The starting design was an 83-residue helical minibinder set against an RNA-binding protein from Clostridia, or possibly one domain of it. All structures and effects on binding described here came from computational prediction, not laboratory measurement.

Target sequence: MTGKLALSKAGHDKDKLYLIVKEEQDMVYLADGRKRGLLNPKKKNRRHIQVIHEGVSEEELERFFQNPAWADTQIRERIELFNRRMKPE

Starting design: QELSVEQAERLLRQVEQAANSDNAFVVLEYAVKMFERALKNSSNPKAIAPLISRLRILLFRAREREREREERERERERERERQ

Predicted starting complex, target first:
Amino acid sequence: MTGKLALSKAGHDKDKLYLIVKEEQDMVYLADGRKRGLLNPKKKNRRHIQVIHEGVSEEELERFFQNPAWADTQIRERIELFNRRMKPE
Amino acid sequence: QELSVEQAERLLRQVEQAANSDNAFVVLEYAVKMFERALKNSSNPKAIAPLISRLRILLFRAREREREREERERERERERERQ
């Protein structure tokens, strides 16, 4: 599920969107391009997120790690684009 | 996919500034893999190899911090279950 979007289901960040940048055992590592940039991902248990089957390819994610400052902009834009599509009329 | 020596040095500086953050091992693992690939394909491997060595030390330290945090979390869970 690395490279897909995730919706937080619990905690102080409930309903917030992230990009999944790593998955390890029961944990996922999340970036939003703002407080949780690619160089400072947030750790959550995967049971506390909903996976969204939309995001970036493995190749795009590799490019993100090559240029983290640029990647944070891209992550913010992808999250905002998804949010706009989910808005009611 | 091609990482020049300049790009490698720039990325290393960014990663070093973030290396003490809680989940720094995530970016460090990617950096090591990218630098290892660049070493294989580089016309100047002597310039890249020391950067990989520095990254591996940083990654080792970040993984140790993560293991220590996980052990502390497991102990807190056991104490809560006893109470």
């Amino acid at each position: 599920m690395t490279g897909k979007l995730a919706l937080s289901k619990a905690g102080h960040d409930k309903d917030k969107l992230y990009l999944i940048v790593k998955e390890e055992q029961d944990m996922v590592y999340l970036a939003d391009g703002r407080k949780r940039g690619l160089l400072n991902p947030k750790k959550k248990n995967r049971r506390h997120i909903q996976v969204i089957h939309e995001g970036v390819s493995e190749e795009e994610l590799e490019r993100f790690f090559q240029n983290p400052a640029w990647a944070d902009t891209q992550i913010r834009e992808r999250i905002e684009l998804f949010n706009r599509r989910m808005k009611p009329e | 996919q091609e990482l020049s020596v300049e790009q490698a040095e720039r990325l290393l500086r960014q990663v070093e500034q973030a290396a003490n953050s809680d989940n720094a091992f995530v970016v460090l693992e990617y950096a090591v893999k990218m630098f290892e690939r660049a070493l294989k394909n580089s016309s100047n491997p002597k310039a890249i190899a020391p950067l990989i060595s520095r990254l591996r030390i940083l990654l080792f330290r970040a993984r140790e911090r993560e293991r220590e945090r996980e052990e502390r979390e497991r102990e807190r869970e056991r104490e809560r279950e006893r109470q």

The binder's second helix formed the middle of the interface, laying Phe25, Val26, Val27, Tyr30 and Met34 across a target surface that included Lys22, Tyr29, Leu39, Pro41 and Phe65. On one flank, its first helix met target Leu39, Gln66 and Pro68. On the other, its third helix formed salt bridges with target Glu24 and Lys43.

Trial 1 combined Phe25Tyr and Glu29Ser in the binder's second helix. Phe25 had rested against target Lys22 and Tyr29, while Glu29 had paired with that lysine, close to the like charge of target Glu24. The double mutant was predicted to be strongly affinity-reducing. No reliable bound arrangement emerged, and the cost of the added hydroxyl could not be separated from that of the missing carboxylate.

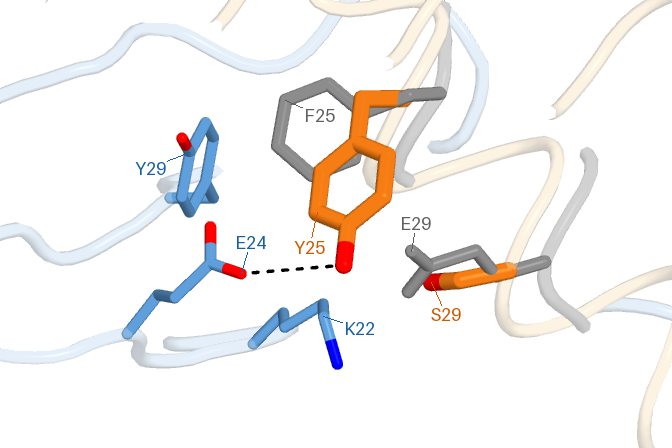
Phe25Tyr and Glu29Ser, with old side chains in gray, new ones in orange, and target Lys22, Glu24 and Tyr29 in blue. Each close-up shows one of several predicted models, with close polar atoms joined by dashes; the text follows the consensus of the predictions, so the two can differ.

Trial 2 made Val26Ile, where the binder's valine had nestled among target Lys22, Tyr29 and Pro41. Versus the current lead, still the starting design, the variant was predicted to be much the weaker binder. It could not be placed with confidence, suggesting that the site had no room for an extra carbon.

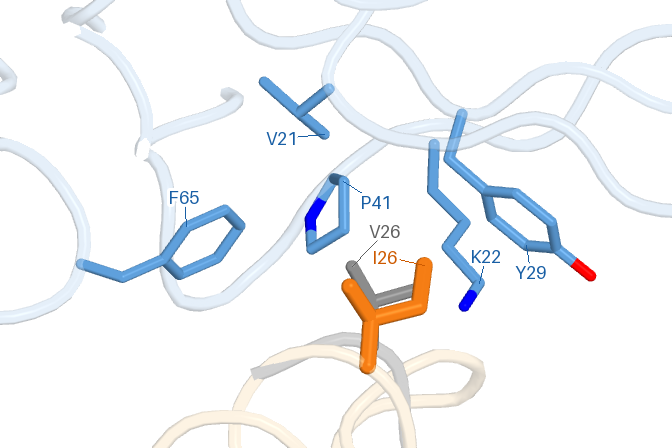
Val26Ile among target Val21, Lys22, Tyr29, Pro41 and Phe65.

Trial 3 changed the binder by Glu29Val alone, replacing the salt-bridge partner of target Lys22. What followed for computed binding was severe impairment. The complex became uncertain, plausibly because a short hydrocarbon cannot answer the lysine's charge.

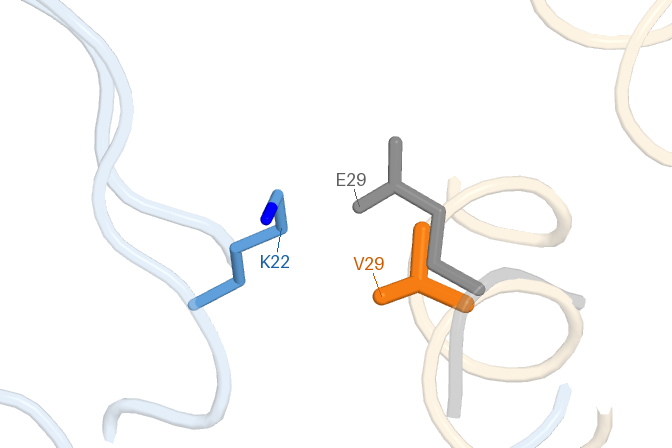
Glu29Val near target Lys22, with the variant superimposed on the earlier design's pose.

Trial 4 paired Glu29Arg with Glu70Gln, at binder glutamates that had bridged to target Lys22 and Lys43, respectively. With both installed, the design was expected to be a far inferior binder, and no dependable pose was found. Arginine would face a like charge and glutamine would forfeit an ion pair, so either could have contributed.

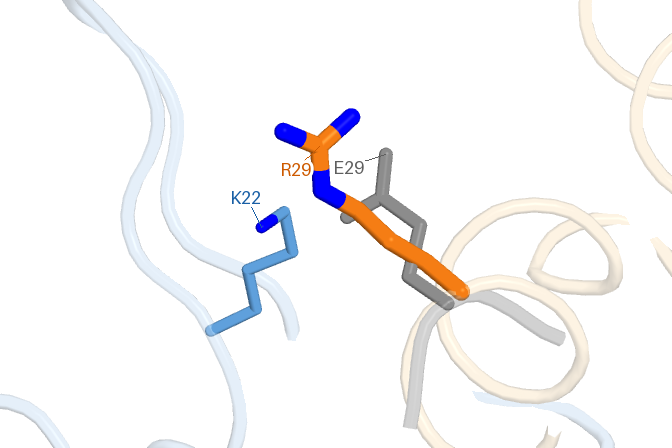
Glu29Arg near target Lys22, with the variant superimposed on the earlier design's pose.

Trial 5 introduced Ser21Glu in the loop between the binder's first two helices, where serine had only grazed target Leu39 and Asn40. Against the current lead, the predicted advantage in binding went to the variant, and the mutation was kept. Glutamate lay against Asn40, its greater length apparently spanning a gap that serine had left open.

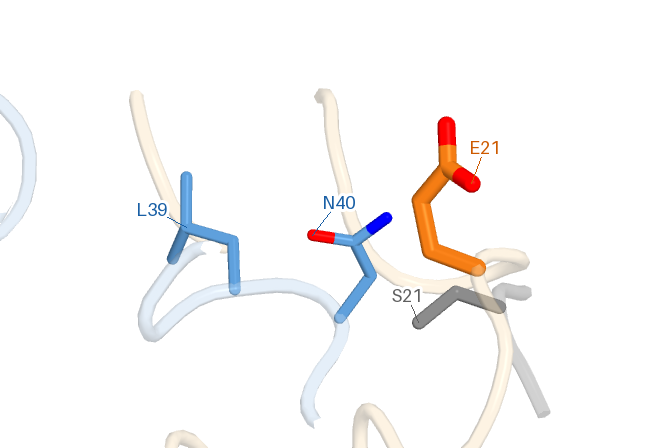
Ser21Glu beside target Leu39 and Asn40.

Trial 6 made Glu70Asp, shortening a third-helix side chain that had paired with target Lys43. Computed affinity showed an improvement over the current lead, and the mutation was carried forward with Ser21Glu. Aspartate made the same salt bridge, so the contacts did not explain the gain, although a less flexible side chain may cost less entropy to hold in place.

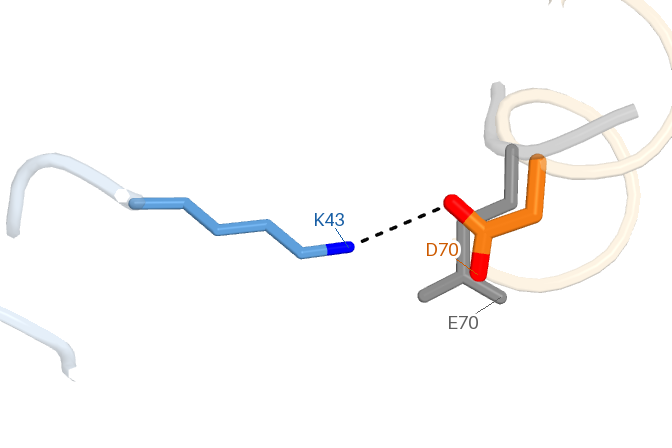
Glu70Asp beside target Lys43.

Trial 7 placed Leu11Ile in the binder's first helix, where leucine had leaned on target Gln66 and Pro68. The prediction classed this mutant as sharply affinity-reducing. Isoleucine retained only Gln66. Binder Leu3 also left that glutamine, and binder Gln14 lost a hydrogen bond to the backbone of target Ala69. Branching nearer the main chain may have changed how the helix was seated.

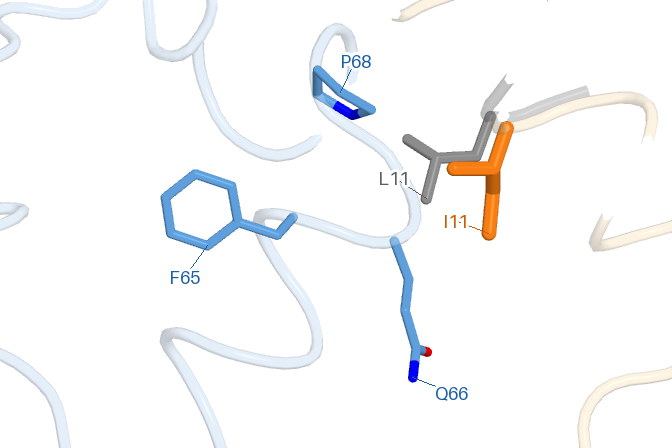
Leu11Ile with target Phe65, Gln66 and Pro68.

Trial 8 tried Leu11Lys at the same contact with target Gln66 and Pro68. Compared with the current lead, it was modelled as a far weaker binder. Lysine hydrogen-bonded to the backbone of Gln66 but left Pro68. Binder Gln14 traded its bond to target Ala69 for contact with that proline, and binder Glu66 gained a hydrogen bond to target Tyr29. Meanwhile, binder Leu3 and Asp22 lost their links to target Gln66 and Arg36, respectively. New polar contacts seemingly could not replace the fit of leucine.

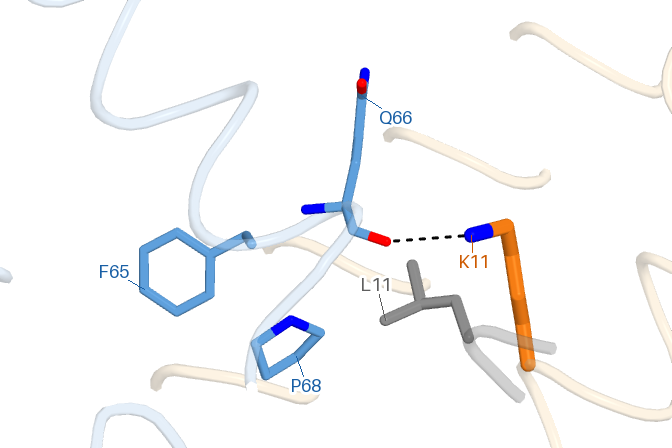
Leu11Lys with target Phe65, Gln66 and Pro68.

Trial 9 altered the binder's third helix by Arg63Met. Arginine had formed a salt bridge with target Glu24 while lying near the positive charge of target Lys22. The predicted consequence was a large loss of binding, with no well-defined complex. The attraction to Glu24 had probably outweighed any repulsion from the lysine.

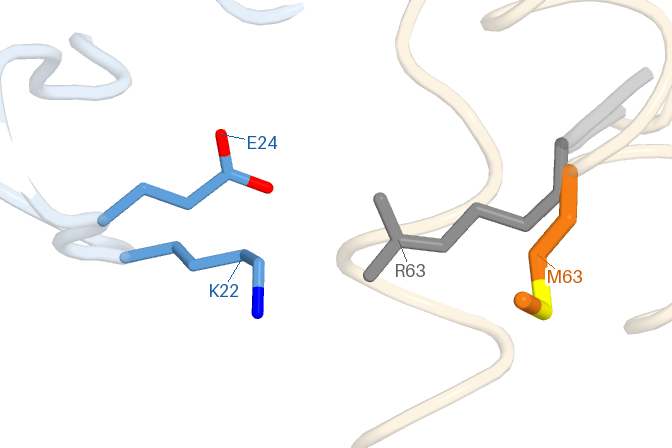
Arg63Met with target Lys22 and Glu24.

Trial 10 joined Glu29Asn to the reversion Asp70Glu, at the binder's bridges to target Lys22 and Lys43. With these in place, the design was predicted to be a much poorer binder. It adopted a different pose, in which Asn29 hydrogen-bonded to target Asp15 and Glu70 skimmed target Gln50 and Val51. Both mutations may have mattered, since aspartate had already been favored at position 70 and every variant lacking Glu29 had fared badly.

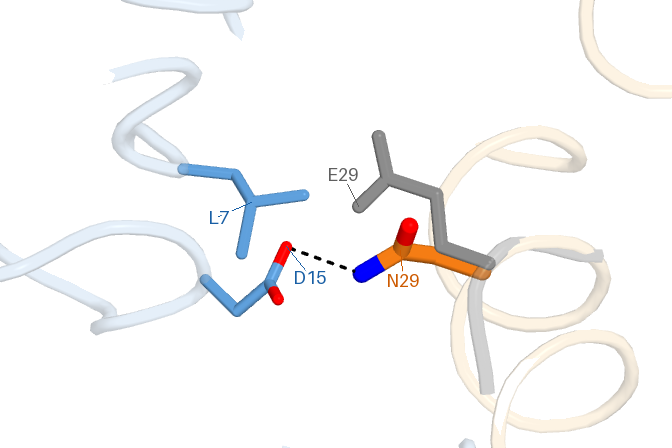
Glu29Asn with target Leu7 and Asp15, the old binder superimposed on the new pose.

Trial 11 combined Leu3Met and Leu28Met. Leu3, in the binder's opening loop, had touched target Gln66, whereas Leu28 in the second helix had no consistent target partner. In computed binding, the variant held the advantage over the current lead, and both mutations were retained. Met3 still met Gln66, and Met28 found no steady partner either. Binder Tyr30 gained a hydrogen bond to the backbone of target Val21, while binder Leu11 let go of Gln66. The binder may have settled slightly differently, but neither mutation could be credited alone.

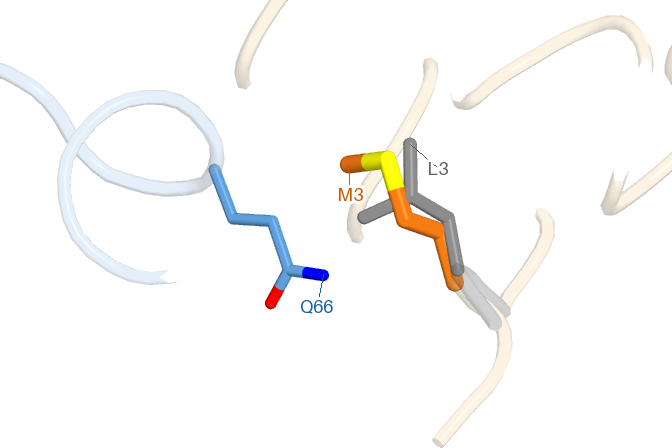
Leu3Met beside target Gln66.

Trial 12 made Tyr30Met, replacing the binder residue that had bonded to target Val21 and rested on target Phe65. Predicted affinity showed no real departure from the current lead, which stayed in place. Methionine kept the Phe65 contact without the hydrogen bond, suggesting that nonpolar coverage was the main requirement here.

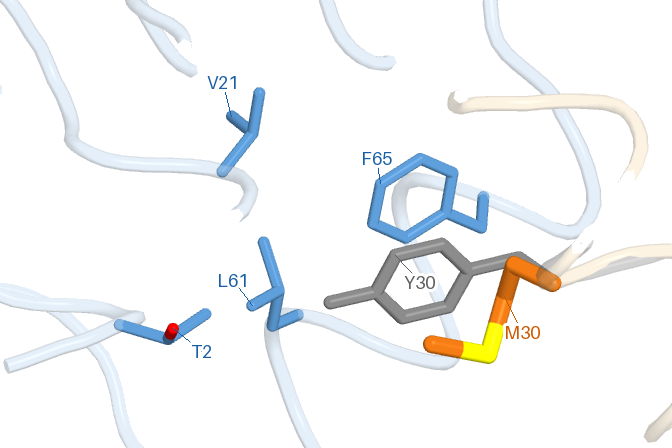
Tyr30Met with target Thr2, Val21, Leu61 and Phe65.

Trial 13 tested Glu66Gln in the binder's third helix, where glutamate had hydrogen-bonded to target Tyr29 and paired with target Lys43. The mutant was computed to be essentially affinity-neutral and was not kept. Glutamine merely brushed Lys43; binder Asp70 may have been partner enough for that charge.

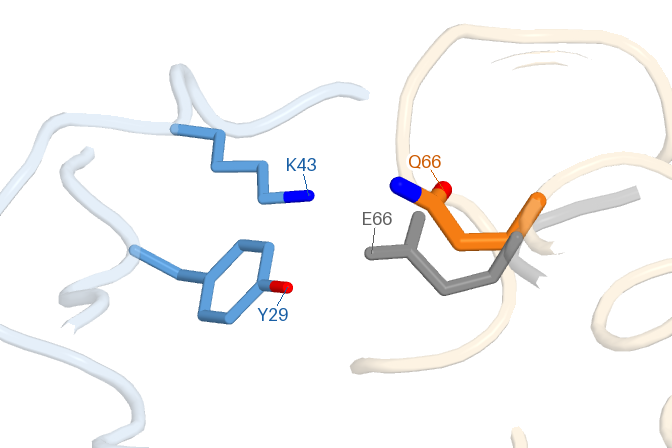
Glu66Gln with target Tyr29 and Lys43.

Trial 14 made Glu64Gln on the same helix, at a position with no persistent target contact. Versus the current lead, the variant was predicted to bind about equally well, and it was set aside. Glutamine likewise made no lasting contact, so this charge probably contributed little to recognition.

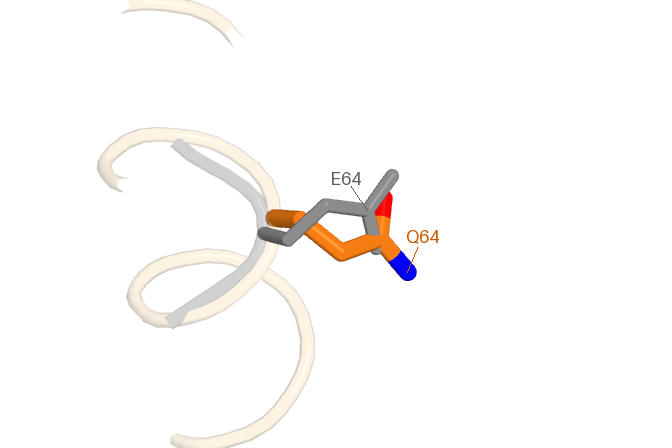
Glu64Gln, with no target residue near enough to be drawn.

Trial 15 trimmed the binder's second helix by Val27Ala, where valine had touched target Leu39 and Phe65. No net effect on modelled binding followed, and valine was retained. Alanine reached only Phe65, and binder Met34 lost contact with target Glu62, so both lost contacts appeared dispensable.

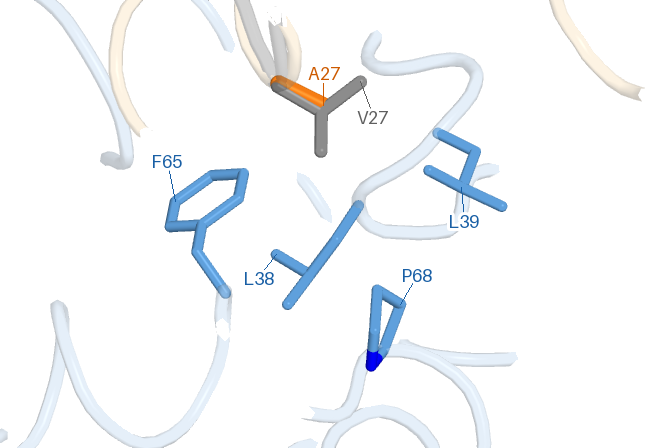
Val27Ala with target Leu38, Leu39, Phe65 and Pro68.

Trial 16 introduced Leu11Met, where the current lead's leucine lay against target Pro68. With methionine installed, the design was expected to be an inferior binder. The side chain touched target Phe65 instead. Isoleucine, lysine and methionine had each surrendered the proline contact, which pointed to a specific match between leucine and that ring.

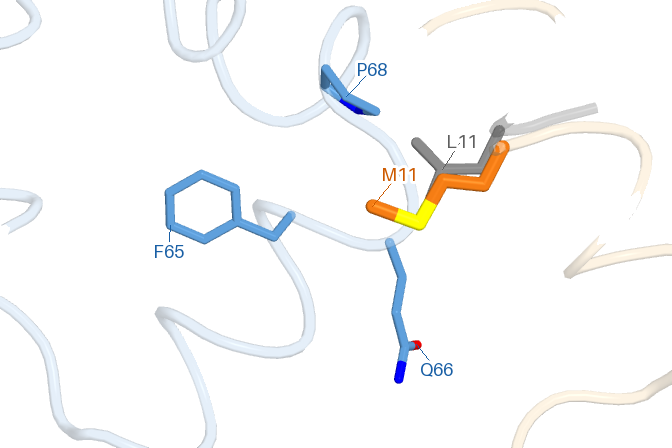
Leu11Met with target Phe65, Gln66 and Pro68.

Trial 17 made Gln14Leu in the binder's first helix, where glutamine now made only glancing contact with target Leu39, Asn67, Pro68 and Ala69. In predicted binding, the variant roughly tied with the current lead, and it was not adopted. Leucine scarcely reached Pro68, probably burying too little surface to matter.

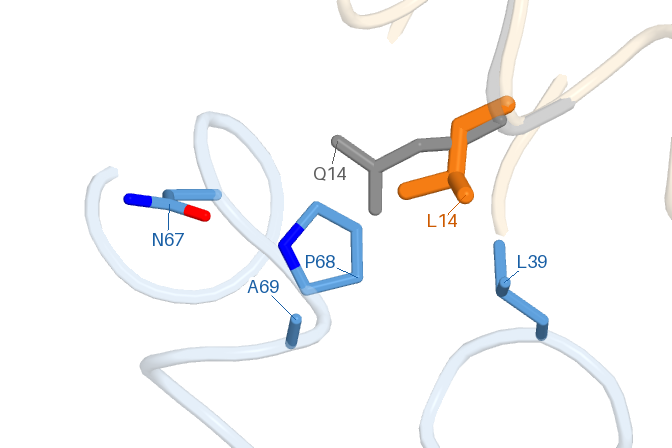
Gln14Leu with target Leu39, Asn67, Pro68 and Ala69.

Trial 18 tested Ala18Val farther along that helix, where alanine had sat against target Leu39. Computed affinity declined from that of the current lead. Valine still touched Leu39 and binder Tyr30 gained contact with target Leu61, but binder Glu21 left target Asn40 and binder Asp22 lost its salt bridge to target Arg36. The added bulk may have levered the neighboring loop away.

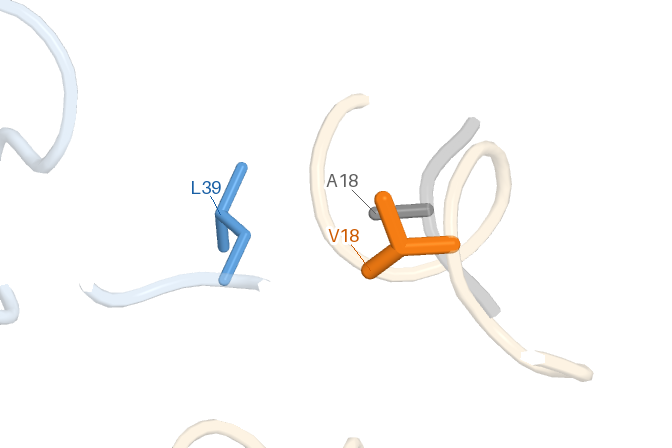
Ala18Val beside target Leu39.

Trial 19 combined Val27Ala with Met34Ala. The binder's valine had touched target Leu39 and Phe65, and its methionine had spanned target Glu62, Phe65 and Gln66. The double mutant was predicted to be about affinity-neutral and was not carried forward. Ala27 kept both partners, while Ala34 kept only Gln66. Binder Leu11 regained that glutamine and binder Tyr30 spread onto target Leu61 and Glu62, perhaps compensating for the smaller side chains.

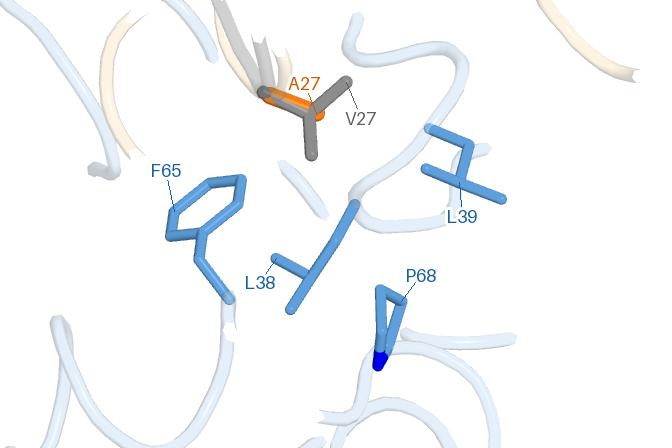
Val27Ala in the double mutant, with target Leu38, Leu39, Phe65 and Pro68.

The best design overall came from trial 11. It carried Leu3Met, Ser21Glu, Leu28Met and Glu70Asp, and was predicted to bind far better than the start, through a confidently modelled interface.

Final design: QEMSVEQAERLLRQVEQAANEDNAFVVMEYAVKMFERALKNSSNPKAIAPLISRLRILLFRARERERERDERERERERERERQ

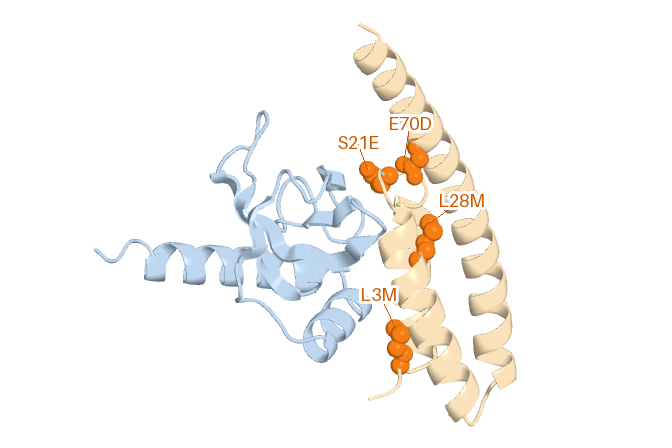
The whole final complex, with the target in pale blue, the binder in pale orange and side chains that differ from the start as orange spheres.

For this target, the predictions favored a closely fitted nonpolar center bordered by complementary charges. The fit rested on binder Val26 among target Lys22, Tyr29 and Pro41, on binder Leu11 against target Pro68, and on the small binder Ala18 against target Leu39. The favored charges were binder Glu29, Arg63 and Asp70, facing target Lys22, Glu24 and Lys43, respectively, together with a glutamate at binder position 21 that reached target Asn40. Methionines at binder positions 3 and 28 were favored as a pair, while positions 14, 27, 30, 34, 64 and 66 tolerated the mutations tried. The predictions argued against enlarging binder residues 18 or 26, reshaping Leu11, or giving up the charges at 29 and 63.